A tryptophan on a loop, beside a helix bearing methionines and acidic residues, is the most distinctive feature of this site. The target is a cysteine-rich secretory protein family protein from Fibrobacter, possibly just one domain of it, and the binder is a nanobody.

Target sequence: MEPLTLAPEEKQTCTDKQAGDDLAENKAHGHFGACGEGAQNSGPNFNTSWRKTAIEVSDAYLKMMWEDEKALVTSGERDPNKDEDYSYIGHYLNMKGNYKTVACGITLSEDGKKGWFNVNFFRK

Starting nanobody: DVQLVESGGGLVQAGGSLRLSCAASGFTFKLYAMYWGRQAPGKGREWVSGIYGVSGDTAYASSVKGRFTISRDNAKNTLYLQMNNLKPEDTALYYCVKAKYASPFDIDNEDNYDYWGQGTQVTVSS

All structures and changes in binding here come from computational prediction, and none has been measured. Residues are numbered sequentially along each chain, not by an antibody scheme. Every substitution is made in the binder, and each round is judged against the parent sequence, meaning the best design so far.

## Round 1: D57Y

Binder D57, in CDR2, forms a salt bridge with target R51. Should D57Y be considered a downgrade from the starting design?

No, it is a predicted upgrade, and it is carried forward. The tyrosine lies against target W50, R51, A60, K63 and M64. Covering this largely nonpolar surface with a ring probably outweighs the lost charge pair.

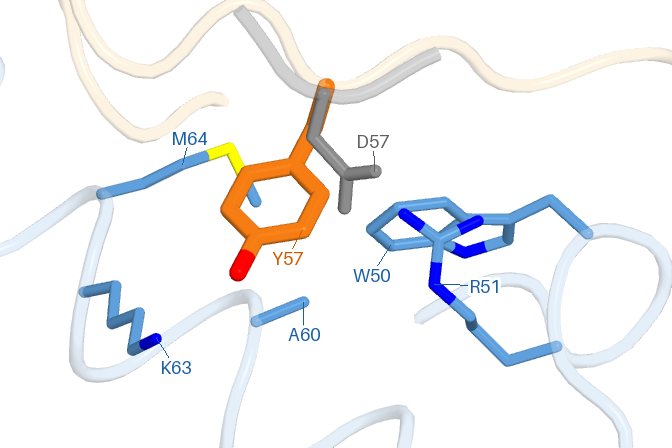
D57Y, with the old side chain in gray, the new one in orange, and target W50, R51, A60, K63 and M64 in blue. Here and below, any dashes link polar atoms that lie close in one sampled model; some don't hold up in repeat predictions, and the text doesn't count them.

## Round 2: L31D and F105L

Binder L31, in CDR1, touches target A71, L72, S75 and E77, while F105, in CDR3, sits among target G43, P44, F46, Y61, M65 and F117. Does L31D with F105L make the nanobody bind better?

No, it is predicted to bind far worse, and the parent sequence stays. The variant cannot be placed reliably on the target, so there are no contacts to interpret. A carboxylate near target E77 may be unfavorable, but either substitution could be responsible.

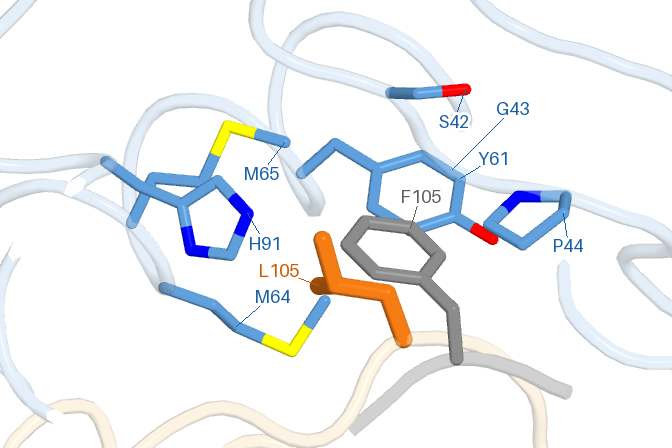
F105L near target G43, P44, Y61 and M65.

## Round 3: F105I and D106V

Binder F105 lies between the target's strands and helix, and D106 hydrogen-bonds to target N45 and, backbone to backbone, to P44. What happens to binding with F105I and D106V?

It is expected to go down, so neither is kept. I105 meets target W50 instead of the ring's former partners, V106 only grazes target P44, and binder A102 leaves target E69. The lost hydrogen bonds and the shifted packing may both contribute.

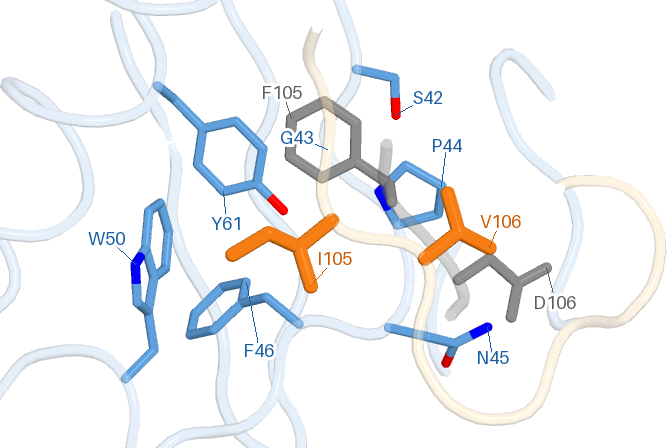
F105I and D106V with target P44, N45, W50 and Y61.

## Round 4: Y57T and I107P

Binder Y57 covers target W50, R51, A60, K63 and M64, while I107, in CDR3, just brushes target N47. Is Y57T with I107P an upgrade over the parent sequence?

No, it is a computed downgrade and is discarded. Threonine reaches only target W50, proline makes no lasting contact, and binder F105 loses target G43, P44 and Y61. The shorter side chain covers less surface, and the proline may also reshape CDR3.

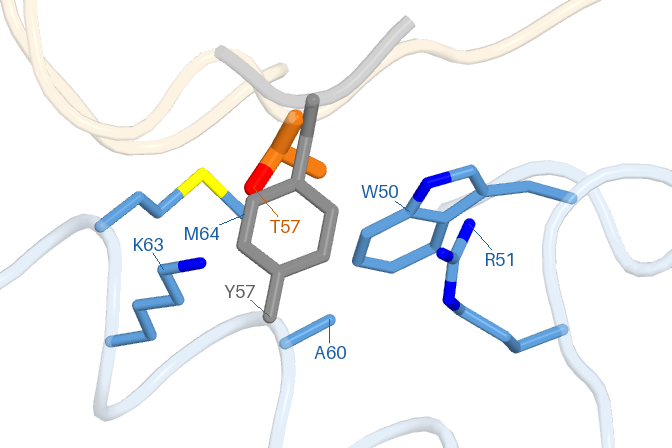
Y57T beside target W50, R51, A60, K63 and M64.

## Round 5: Y52F and S103V

Binder Y52, in CDR2, and S103, in CDR3, both touch target M64, and the serine also hydrogen-bonds to target E69. Where does Y52F with S103V stand relative to the parent sequence?

Ahead in predicted binding, and both are carried forward. V103 nestles among target Y61, M64, M65 and E69, while binder F52, I107 and framework W47 all gain contact with target W50. Hydrogen bonds to target E69, S49 and P44 disappear. Better nonpolar packing seems to repay that loss, although this round cannot divide the credit.

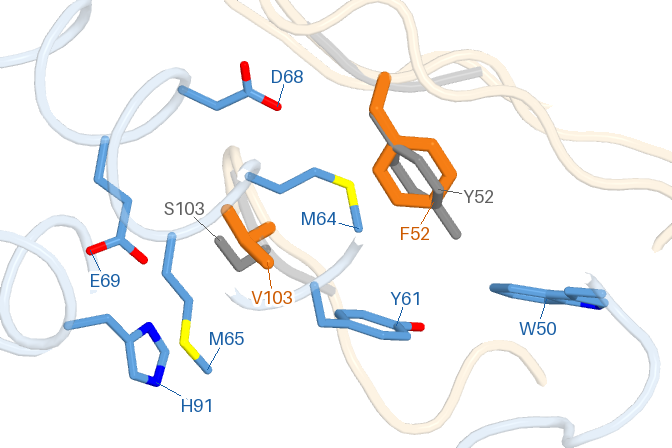
S103V and Y52F with target W50, Y61, M64, M65 and E69.

## Round 6: S55H and V103F

Binder S55, in CDR2, hydrogen-bonds to target D68 through both backbone and side chain, and V103 touches target Y61, M64, M65 and E69. Is binding worse or better with S55H and V103F?

Worse, by prediction, so the parent sequence stands. H55 bonds to target E67 instead of D68. F103 keeps valine's partners and adds target D68, but binder V54 loses target E67 and A71. Either larger side chain may be nudging CDR2 out of position.

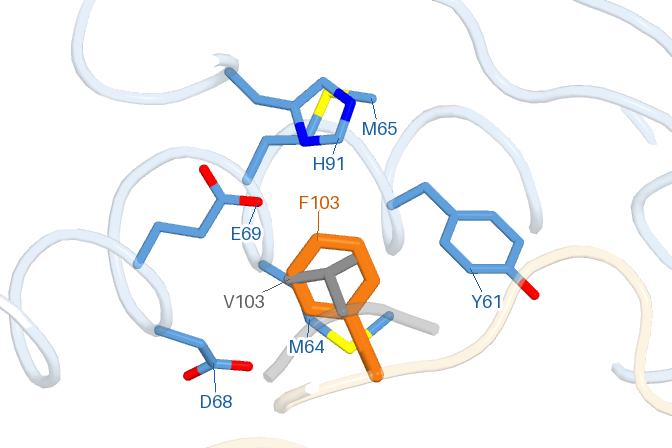
V103F among target Y61, M64, M65, D68 and E69.

## Round 7: L31Q

Binder L31 rests on target A71, L72, S75 and E77, around the end of the helix. Should L31Q be considered a downgrade?

No, it is modelled as essentially a lateral move, and it is not adopted. Glutamine still touches target L72 and hydrogen-bonds to S75, while binder Y32 trades contact with target L72 for a bond to R78. New polar contacts apparently offset the lost packing.

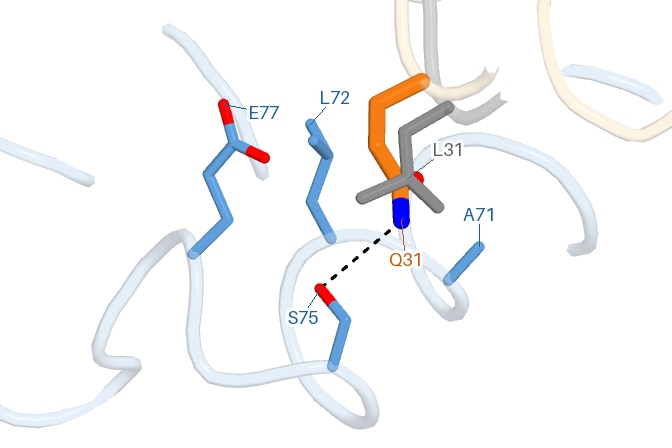
L31Q beside target A71, L72, S75 and E77.

## Round 8: S55D and D108P

Binder S55 hydrogen-bonds to target D68, and D108, in CDR3, makes only light contact with target K114. Do S55D and D108P improve binding?

No, predicted binding is far worse, and both are dropped. D55 forms a salt bridge with target K63 but sits close to the like-charged E67, and the bonds to target D68 are gone. P108 has no stable partner. Repulsion from this acidic stretch is a plausible cause, though the proline may contribute.

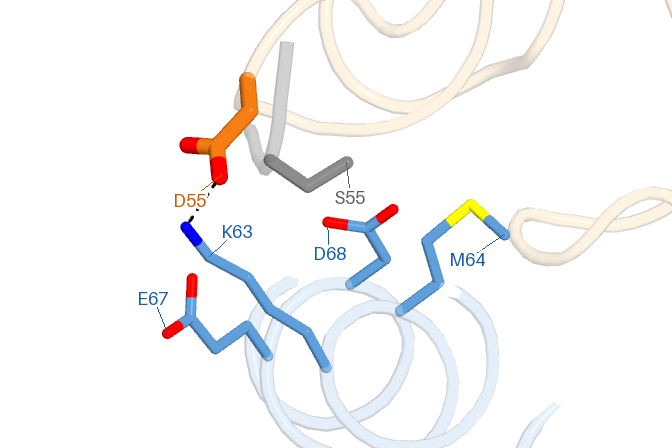
S55D with target K63, M64, E67 and D68.

## Round 9: V103S

Binder V103 is surrounded by target Y61, M64, M65 and E69. What happens to binding when V103S restores the original serine?

It is predicted to fall, so valine stays. Serine only skims target M64, M65, E69 and H91, and binder W47 and I107 lose target W50, although D106 regains its backbone bond to target P44. This single reversal shows that valine contributes in its own right, probably by filling a hydrophobic hollow.

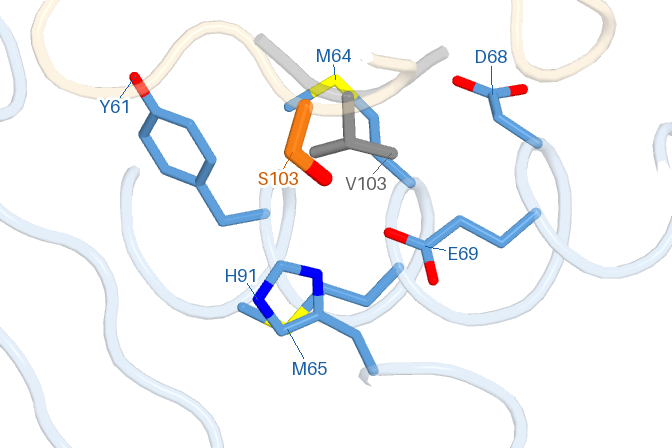
V103S among target Y61, M64, M65, E69 and H91.

## Round 10: F105P

The ring of binder F105 now contacts target G43, P44, Y61, M65 and F117. Is F105P an upgrade for binding?

No, it is a predicted sideways move, and phenylalanine remains. Proline just reaches target P44, and binder A102 loses target L72. The contacts do not explain why giving up so much packing costs so little.

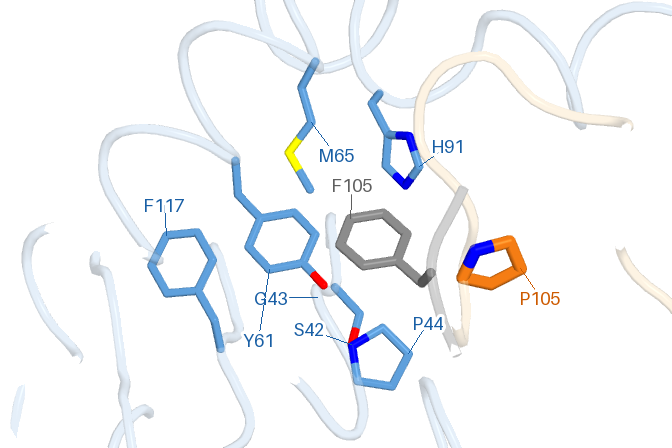
F105P near target G43, P44, Y61, M65 and F117.

## Round 11: A102I and P104I

In CDR3, binder A102 lies against target D68 and L72, and P104 lightly touches target Y61. Where does A102I with P104I stand against the parent sequence?

Behind it in computed binding, and neither is retained. I102 adds target E69, I104 makes a backbone hydrogen bond to target Y61, and binder F105 and D106 also gain contacts. However, binder L31, Y32 and W47 lose target S75, L72 and W50, respectively. Added bulk in CDR3 may tilt the nanobody at the expense of other regions.

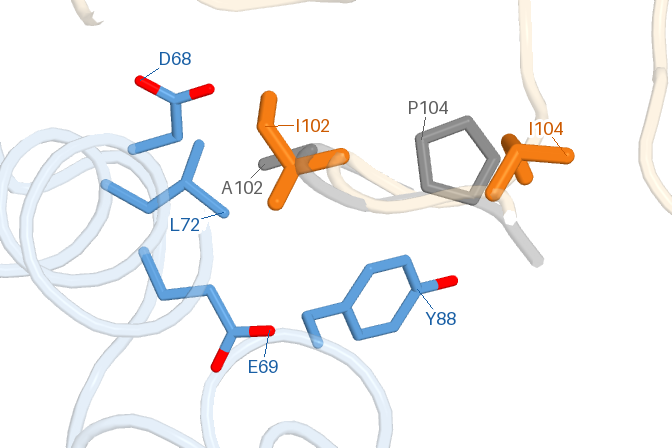
A102I and P104I with target D68, E69, L72 and Y88.

## Round 12: F52Y and V103F

Binder F52 touches target W50 and M64, and V103 meets target Y61, M64, M65 and E69. Is binding worse or better with F52Y and V103F?

Far worse in the prediction, so the parent sequence is unchanged. Y52 keeps the same partners, F103 exchanges target Y61 for H91, and binder L31 loses target S75. These modest shifts hardly explain so large a drop. An oversized ring at 103 and a poorly accommodated hydroxyl at 52 are both possible causes.

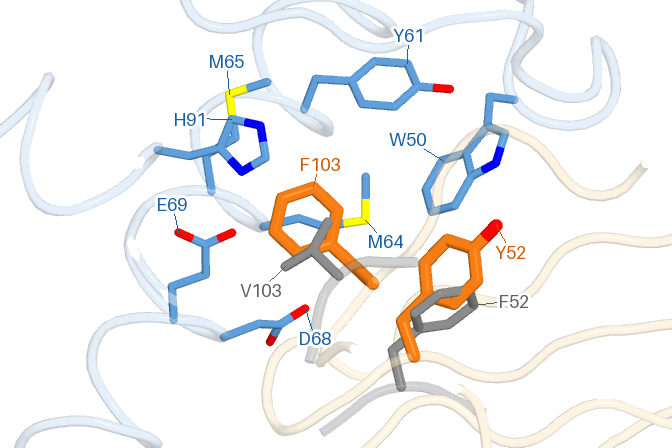
V103F and F52Y with target W50, Y61, M64, M65 and H91.

## Round 13: A102K and V103Y

Binder A102 and V103 together face the helix, the first at target D68 and L72, the second at Y61, M64, M65 and E69. Do A102K and V103Y make the nanobody bind better?

No, modelled binding is far worse, and the pair is rejected. Lysine only grazes target S87, tyrosine holds no consistent contact, and binder L31, V54 and Y101 each lose a partner. The loop probably cannot seat such large side chains, even with acidic residues nearby to attract the lysine.

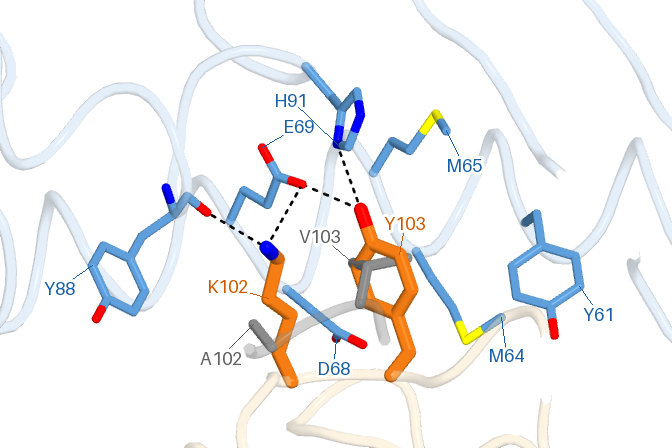
V103Y and A102K with target Y61, M64, M65, D68 and E69.

## Round 14: S55P and Y57R

Binder S55 bonds to target D68, and Y57 lies over target W50, R51, A60 and M64. What happens to binding with S55P and Y57R?

It is expected to drop sharply, and neither is kept. No trustworthy bound arrangement emerges, so any explanation rests on chemistry alone. Proline lacks both of serine's hydrogen-bond donors, and arginine would bring positive charge near target R51 and K63.

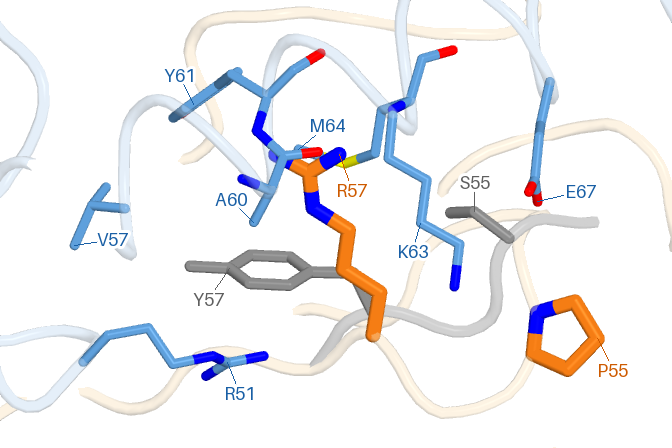
Y57R and S55P laid onto the parent's pose, near target R51, K63, M64 and E67.

## Round 15: V103I and P104V

Binder V103 contacts target Y61, M64, M65 and E69, while P104 only brushes Y61. Is V103I with P104V an upgrade over the parent sequence?

Yes, it is a predicted upgrade, and both are carried forward. I103 keeps the same partners, and V104 forms a backbone hydrogen bond to target Y61. Binder F52 now also reaches Y61, and Y32 bonds to target R78, though L31 loses target S75. Isoleucine may fill the hollow more fully, and replacing proline may let the backbone adjust, but the effects cannot be separated.

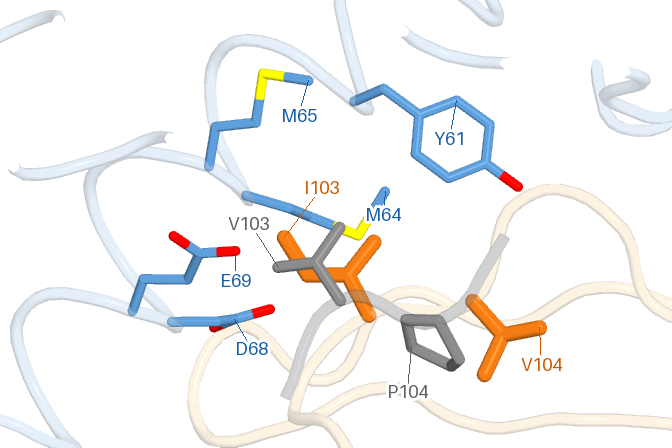
V103I and P104V with target Y61, M64, M65 and E69.

## Round 16: V104G

Binder V104 engages target Y61 through a backbone hydrogen bond. Where does V104G stand relative to the parent sequence?

Far behind in predicted binding, so valine stays. Glycine has no persistent contact, and binder Y32, F52 and F105 lose target R78, Y61 and P44, respectively, despite some gains elsewhere. Valine's branched side chain probably restrains the loop in a useful shape that flexible glycine cannot hold.

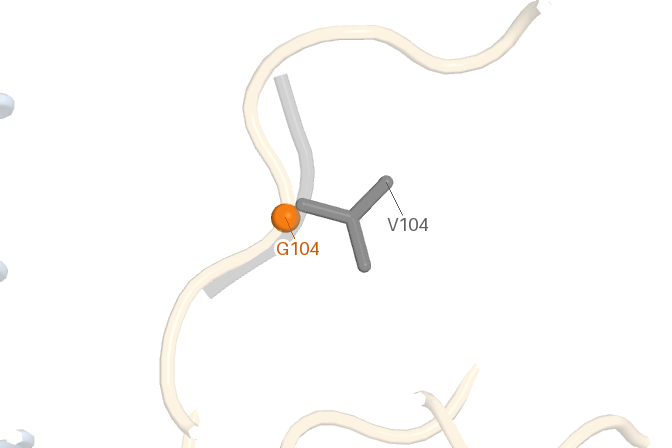
V104G, with no target residue close enough to be drawn.

## Round 17: I107L

Binder I107 leans on target W50. Is binding worse or better with I107L?

Neither, as computed binding is about unchanged, and isoleucine is retained. Leucine moves to target N47, touching it and forming a backbone hydrogen bond. Binder F105 also bonds to N47, while D106 loses its bond to target N45. The loop seems to swap one set of contacts for a comparable one.

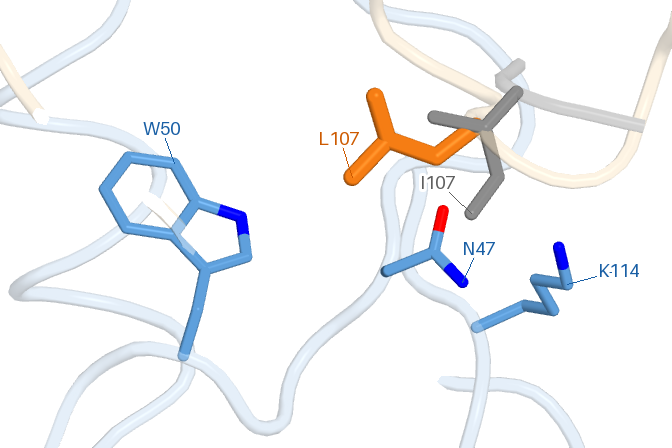
I107L near target N47, W50 and K114.

## Round 18: F52Y and V104S

Binder F52 touches target W50, Y61 and M64, and the backbone of V104 bonds to Y61. Should F52Y with V104S be considered a downgrade?

Yes, it is a predicted downgrade, and neither is adopted. S104 preserves the backbone bond, but Y52 loses target Y61, binder V54 loses packing against target E67 and D68, and Y32 releases target R78. Keeping that backbone bond is evidently not enough, and either new hydroxyl could be at fault.

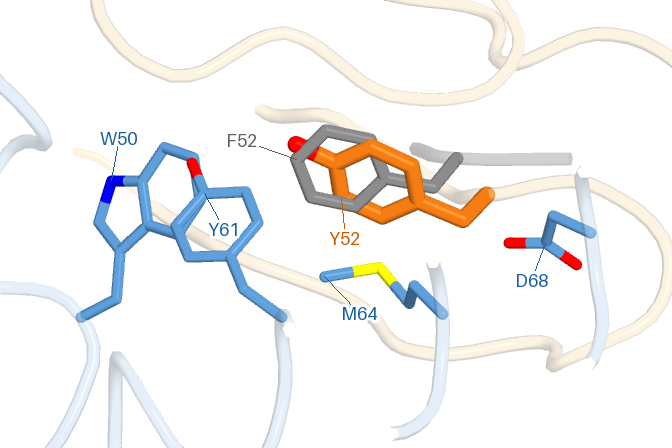
F52Y with target W50, Y61, M64 and D68.

## The resulting design

The best design is the one from round 15, which differs from the start by Y52F, D57Y, S103I and P104V. It is predicted to bind far better than the starting nanobody, and its interface is modelled with confidence.

Final sequence: DVQLVESGGGLVQAGGSLRLSCAASGFTFKLYAMYWGRQAPGKGREWVSGIFGVSGYTAYASSVKGRFTISRDNAKNTLYLQMNNLKPEDTALYYCVKAKYAIVFDIDNEDNYDYWGQGTQVTVSS

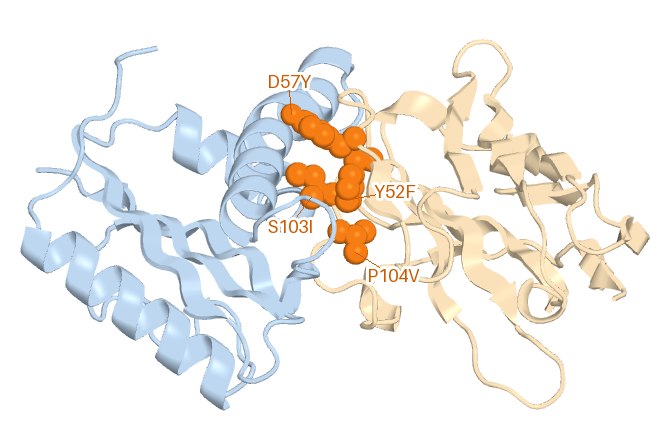
The whole final complex, with the target in pale blue, the binder in pale orange and the side chains that differ from the start as orange spheres.

## What this target wants

The predictions favor nonpolar coverage of target W50 and the helix face formed by Y61, M64 and M65. On the binder, that means tyrosine at 57, a medium-sized branched side chain at 103 and valine at 104, positions each supported by a single substitution. Phenylalanine at 52 and alanine at 102 also appear suitable, as does serine at 55 bonding to target D68, although these were only varied in pairs.

Binder positions 31, 105 and 107 allow some latitude, accepting glutamine, proline and leucine, respectively, with little predicted change. The predictions argue against serine at 103 and glycine at 104. Less certainly, because the evidence comes from paired substitutions, they also disfavor aromatic rings at 103, bulk at 102, acidic residues at 31 or 55, and giving up the hydrogen bonds to target D68.